Biochemist: The target is a DinB-like domain-containing protein from Bacillales.

Target sequence: MNYVKNQLTAMRTNLLKEIEGINPEFMDVQPEGFNNTIHWHIGHVLTAAEKFLLNSSSNLPESYSQLFGYGSKPANWTGDVPTVEVLKQQLHEQLDRLLEIPEERLAEKTAQPFNGMETVGEFINFVVLHETNHIGQIHAMKLFIQSKN

Starting binder: GFEDFDLDKFLKDIEEEFDEVEDFLEENGEKSEDLLAEFKDFKKNFFKNFPVFIKFDIDETGNPSANLKIVFEQTKYNFIQLAQNFKEEFESR

The predicted pose of the binder on its target:
């Protein structure tokens, strides 16, 4: 049974639908009371899933860890930042790579446990929770920005 | 702020909705036996991993106190939808 793959698909589909429903002019707005931008959250979701689930086979630029990784902020961005359109395409392609993780690997221990998580299945669950939360944050930011216009 | 956030209430609200999905799958017996087993595994992992997740996410984002209520209500809704997807999967069969 393949519920983790259904969840990965549902979460990524919901994220991409959310992004499509956002005025492009909102993407780089940092609303009062928020620490980041919608653009950052999109890159952060992509980068986190890559780090936790695809690290040994990563195909994302090394710069993404500094742009979107833990502790990063859009206020500190220097150099080239990928556009939301580039990130959307990478999110589509990343889902295909995530769905290639074989179900029999779910019980495998990862090379580097994280906060009591040891198995591939536990890391997938964490990534699903993480992305699901950021979808909610993006939606809240959209509503906040809309209410101010 | 975050100190006004009631984590126990947040998780209890989610658990109540998860239990309703579990009851639905149990009531549908043989037609949902594999989906029920999957849901129980999902529910176990959710409540095991959620305290780790919430600490990690707060450290990452530093959510501002003025907007935390809106963020938490939307994220609670989204987490409940993860469980509702199992009910939708059953109904699609």
């Amino acid at each position: 049974m393949n519920y983790v793959k259904n969840q990965l698909t549902a979460m990524r589909t919901n994220l991409l639908k959310e992004i499509e429903g956002i005025n492009p002019e909102f993407m780089d707005v940092q609303p009062e009371g928020f620490n980041n931008t919608i653009h950052w959250h999109i890159g952060h979701v992509l980068t986190a899933a890559e780090k936790f689930l695809l690290n040994s086979s990563s195909n994302l630029p090394e710069s993404y860890s500094q742009l979107f990784g833990y502790g990063s902020k859009p206020a500190n961005w220097t150099g080239d930042v990928p556009t939301v359109e580039v990130l959307k395409q990478q999110l589509h392609e990343q889902l295909d790579r995530l769905l290639e993780i074989p179900e029999e690997r779910l019980a495998e221990k990862t090379a580097q446990p994280f906060n009591g998580m040891e198995t591939v299945g536990e890391f997938i669950n964490f990534v699903v929770l993480h992305e699901t939360n950021h979808i909610g944050q993006i939606h809240a930011m959209k509503l906040f920005i809309q209410s101010k216009n | 702020g975050f100190e006004d956030f009631d984590l126990d209430k947040f998780l209890k609200d989610i658990e109540e909705e998860f239990d309703e999905v579990e009851d639905f799958l149990e009531e549908n017996g043989e037609k949902s036996e594999d989906l029920l087993a999957e849901f129980k595994d999902f529910k176990k992992n959710f409540f095991k991993n959620f305290p780790v997740f919430i600490k990690f996410d707060i450290d990452e984002t530093g959510n501002p106190s003025a907007n935390l209520k809106i963020v938490f209500e939307q994220t609670k809704y989204n987490f409940i939808q993860l469980a509702q997807n199992f009910k939708e999967e059953f109904e699609s069969r």

Structural biologist: Every structure and every effect on binding here is a computational prediction, not a measurement.

Biochemist: What do binder mutations E38A and I58D do to predicted binding?

Structural biologist: Decline. Both sit in helix 2. E38 lies against the target's M1 and Y3, while the shorter alanine reaches only Y3, and the binder's D41 loses its hydrogen bond to Y3. Position 58 has no lasting contact either way, but aspartate may destabilize the helix.

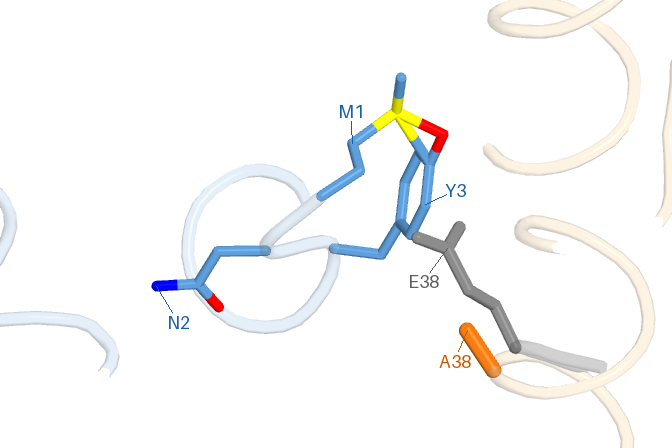
E38A near target M1, N2 and Y3, with the old side chain gray, the new one orange and target residues blue. Dashes in these pictures mark polar contacts in a single prediction; the text counts only contacts that most of the models share.

Biochemist: Is P64N with N67Q predicted to be enhancing, neutral or detrimental?

Structural biologist: Neutral. In the binder's loop, N64 gives up most of proline's contact with target G33 and F34, while Q67 keeps the hydrogen bond to the target's E32 backbone and adds G33. D41 loses Y3 here too, so that loss alone need not be costly.

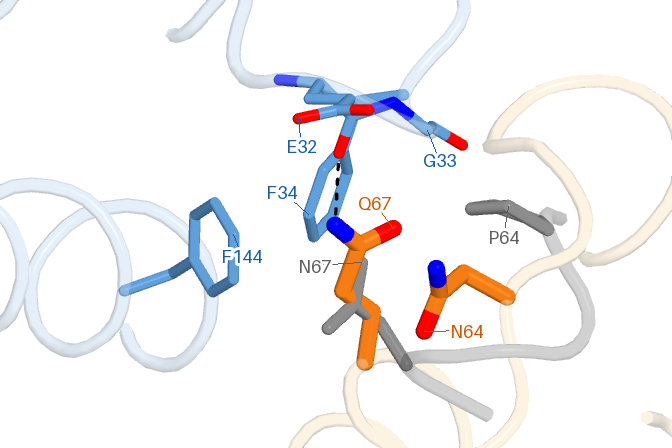
N67Q and P64N beside target E32, G33, F34 and F144.

Biochemist: What affinity change is expected for T75I with F86Y?

Structural biologist: A decrease. In helix 3, I75 meets target N133 and G136 just as threonine does, and Y86 adds target Q7 to its Y3 contact. The binder's D41 and F42 lose Y3, but that also happens in the neutral variant, so the contacts leave this unexplained.

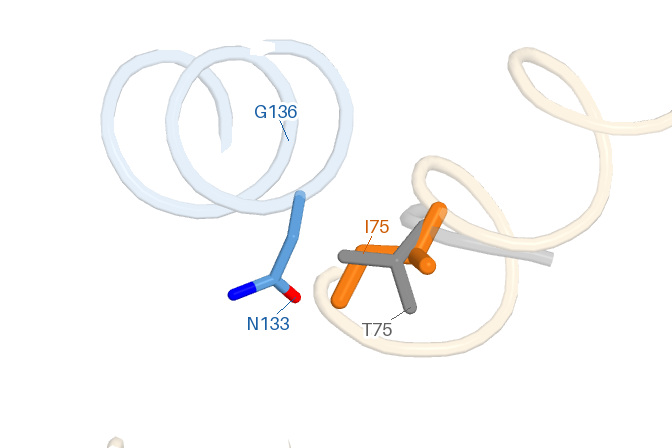
T75I with target N133 and G136.

Biochemist: Rate D57Q with F79E: helps, hurts or neutral?

Structural biologist: It hurts badly in the prediction, and the binder finds no reliable placement. In the incumbent, D57 in helix 2 hydrogen-bonds to target N133, H134 and Q137, and F79 in helix 3 covers L129, T132 and N133. Removing a charge from the polar site or putting one against leucine could each be responsible.

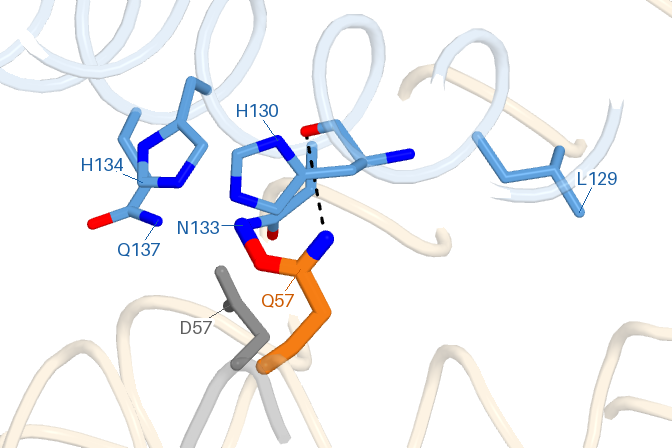
D57Q near target L129, H130, N133, H134 and Q137.

Biochemist: If we swap in F42I and N63Y, does the binder hold on differently?

Structural biologist: Yes, its predicted hold is much weaker. F42 in helix 2 rests against target Y3 and Q7, whereas isoleucine only grazes Q7 and N125, perhaps lacking the ring's reach. Position 63 makes only glancing contacts before and after.

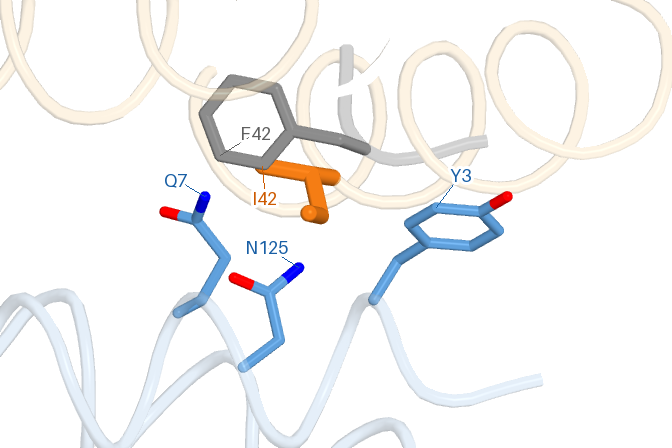
F42I with target Y3, Q7 and N125.

Biochemist: Predict the consequence of E60Q with T75I for target engagement.

Structural biologist: Probably weaker engagement. E60 in helix 2 hydrogen-bonds to target H44 and H130; glutamine loses both and lies against W40 and Y70. I75 adds target Q137. The histidines may prefer a carboxylate, though T75I could share the blame.

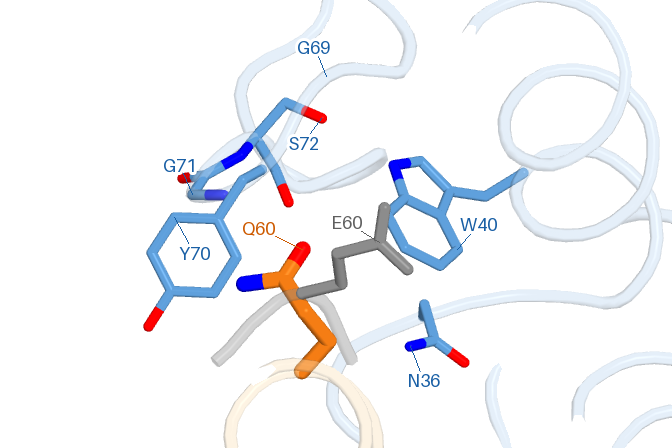
E60Q, with the old binder laid onto the new pose, near target W40 and Y70.

Biochemist: How would you sum up F46L with E60T?

Structural biologist: A steep predicted decline. L46 in helix 2 keeps phenylalanine's contact with target L129, but T60 retains only Y70. Threonine is short and uncharged, and again the histidine bonds vanish with the carboxylate, although F46L may contribute.

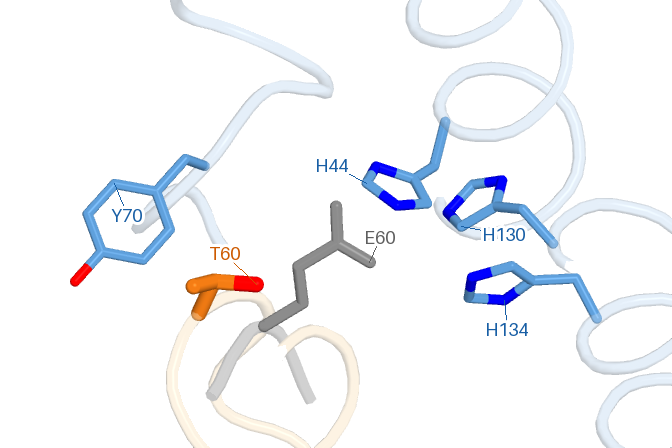
E60T with target H44, Y70, H130 and H134.

Biochemist: How would you classify T75S with R93I?

Structural biologist: Detrimental to predicted affinity. S75 gains hydrogen bonds to target N133 but loses G136, while the binder's terminal residue gives up a faint touch on target M1. Threonine may fit best at 75, since the isoleucine variants also fall behind, but no variant changes it alone.

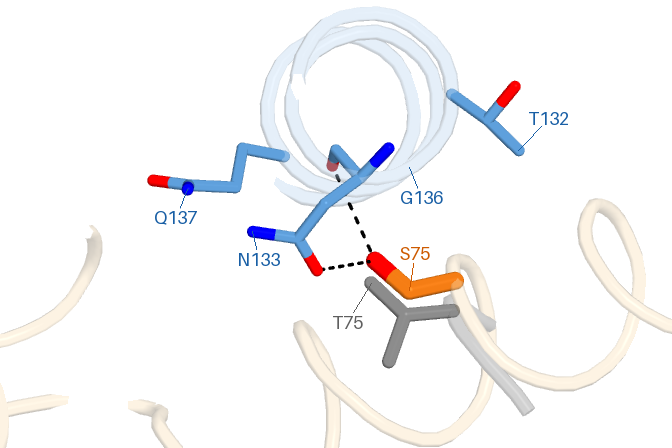
T75S with target T132, N133, G136 and Q137.

Biochemist: Which way should affinity move with P64V and R93P?

Structural biologist: Down, as modelled. V64 keeps target G33 but loses F34, and P93 has no lasting contact. N64 gives up more in the neutral variant, so these contacts hardly explain the drop.

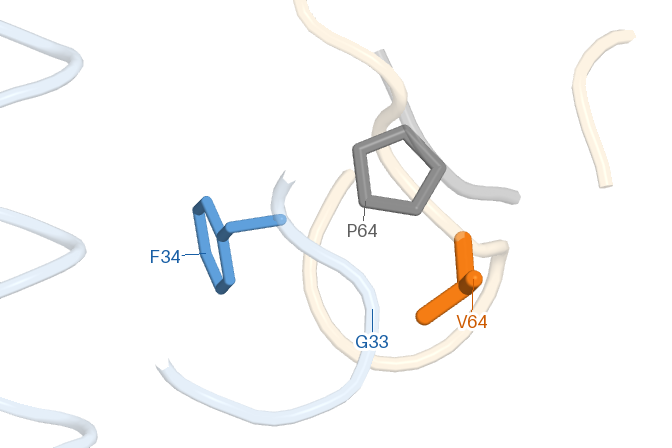
P64V beside target G33 and F34.

Biochemist: Does F46L with D59G help or hurt?

Structural biologist: It is predicted to hurt greatly. L46 still meets target L129, but G59 loses aspartate's contact with target Y70, and glycine may loosen helix 2. Both F46L variants fare very poorly, which casts suspicion on leucine without isolating it.

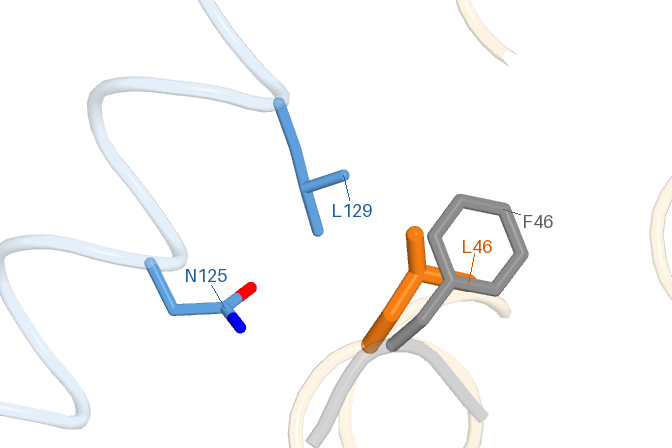
F46L with target N125 and L129.

Biochemist: Do N45Q and F53L change the binder's grip?

Structural biologist: Yes, it holds on better in the prediction, and this variant becomes the incumbent. In helix 2, Q45 still meets target N125, and L53 keeps phenylalanine's partners, F126, L129, H130 and N133. The binder's L82 gains target M11. Leucine may settle more easily into this largely hydrophobic patch, but either mutation could be responsible.

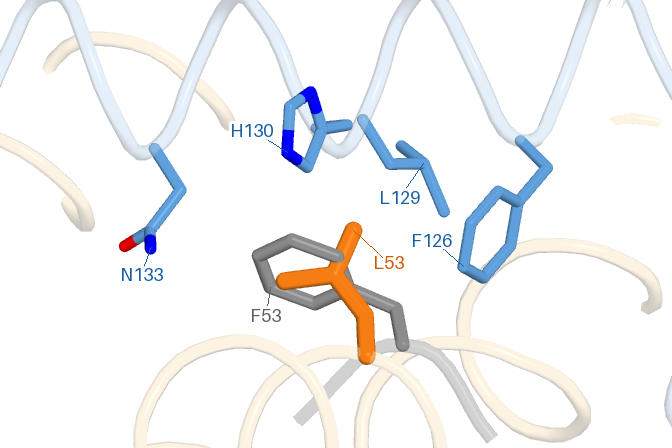
F53L with target F126, L129, H130 and N133.

Biochemist: On that background, what do you predict for N49S with P64D?

Structural biologist: Probably stronger engagement, so both are carried into the new incumbent. Position 49 in helix 2 goes from resting on target M117 to merely brushing it, and position 64 loses its faint touch on G33. The gains lie elsewhere: binder F56 meets target H130, and binder G62 and N67 hydrogen-bond to target N35 and E32. The helix and loop may seat better.

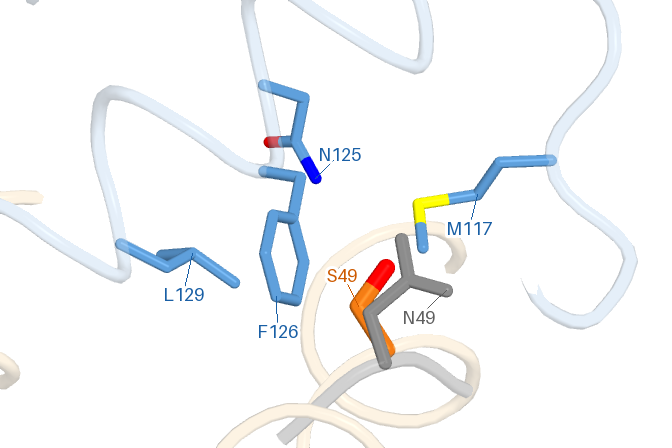
N49S with target M117, N125, F126 and L129.

Biochemist: A verdict on the predicted effect of F42T with N78T?

Structural biologist: Decline. T78 in helix 3 turns glancing contacts into a hydrogen bond to the target's T132 backbone and packing against I135 and G136. But T42 loses target Y3 and Q7, and the missing ring plausibly outweighs that gain.

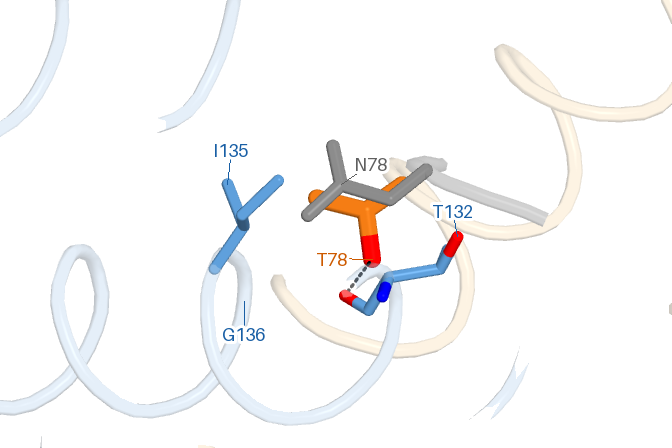
N78T with target T132, I135 and G136.

Biochemist: Is F42L with F86L enhancing, neutral or detrimental?

Structural biologist: Strongly detrimental, as computed. Both binder rings touch target Y3 in the incumbent. L42 only skims N125, and L86 shifts to Q7. Leucine preserves hydrophobicity, so ring size and shape may be what matters here.

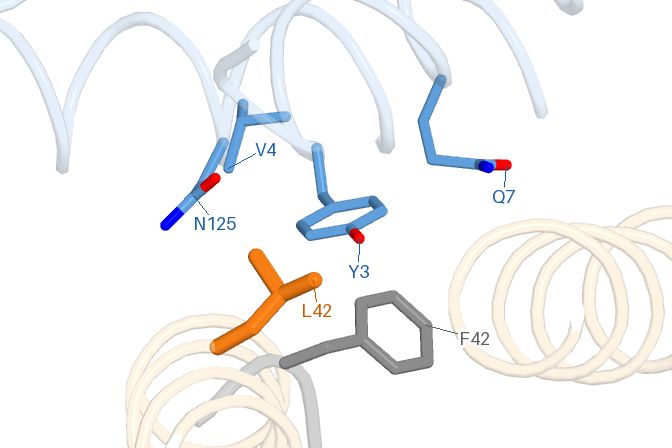
F42L with target Y3, V4, Q7 and N125.

Biochemist: What affinity change do you expect from D41K with Q74G?

Structural biologist: A predicted decrease. K41 in helix 2 loses target M1 and Y3, including the hydrogen bond. G74 has no side chain to cover target G136, H139 and A140, and may weaken helix 3. Either could matter.

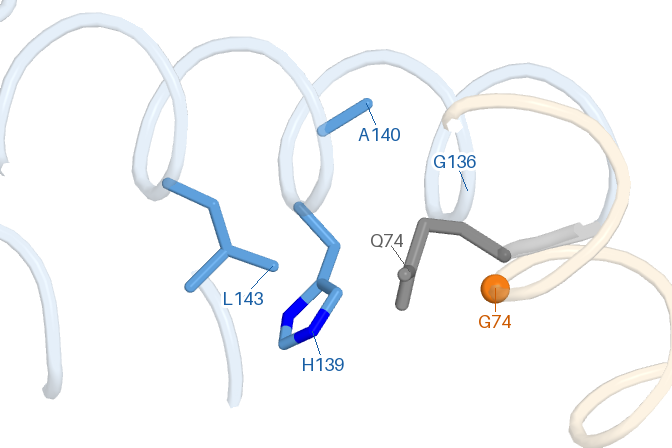
Q74G with target G136, H139, A140 and L143.

Biochemist: How do you rate L53R with L82P?

Structural biologist: It hurts predicted binding severely. R53 keeps leucine's partners but brings a charge against target F126 and L129. L82 spans target Q7, M11, V128 and T132, whereas proline scarcely reaches Q7 and probably distorts helix 3.

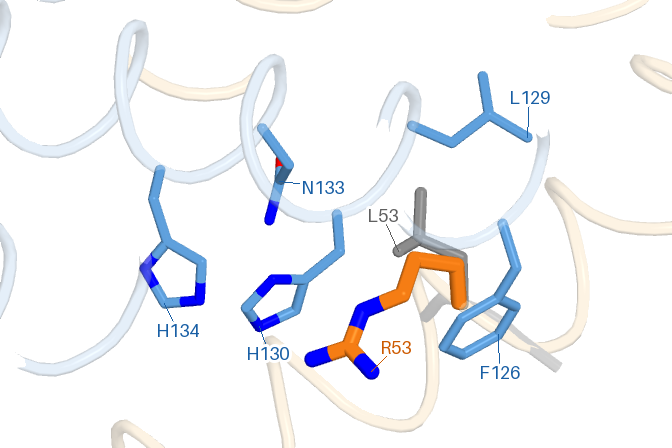
L53R with target F126, L129, H130, N133 and H134.

Biochemist: Which design comes out best overall?

Structural biologist: The one carrying N45Q, N49S, F53L and P64D, with a confidently modelled interface and better predicted binding than the start.

Final binder: GFEDFDLDKFLKDIEEEFDEVEDFLEENGEKSEDLLAEFKDFKKQFFKSFPVLIKFDIDETGNDSANLKIVFEQTKYNFIQLAQNFKEEFESR

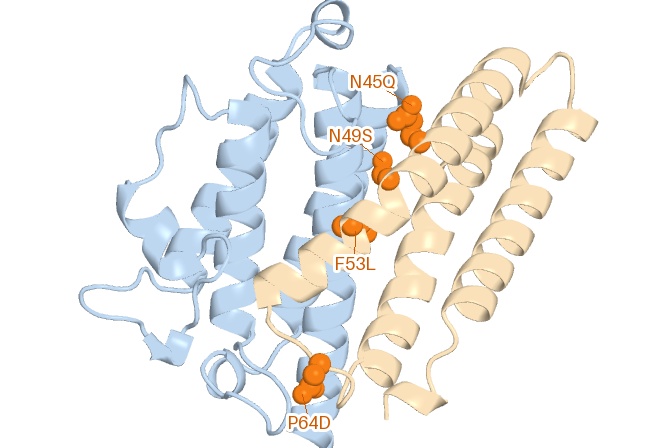
The whole final complex, with the target pale blue, the binder pale orange and side chains that differ from the start as orange spheres.

Biochemist: So what does this target want from a binder?

Structural biologist: The predictions favor hydrophobic cover for the target's F126, L129 and T132, supplied by binder F46, L53, F56, F79 and L82, and aromatic rings at binder 42 and 86 against target Y3. They favor carboxylates at the polar site: binder E60 for target H44, H130 and H134, and D57 for N133 and Q137. Binder Q74 and T75 lie well over target G136, while loop position 64 accepts polar residues.

They disfavor charge on the hydrophobic patch, glycine or proline in the contacting helices, and smaller replacements at 42 and probably 46. Since the mutations all come in pairs, each single-position preference remains an inference.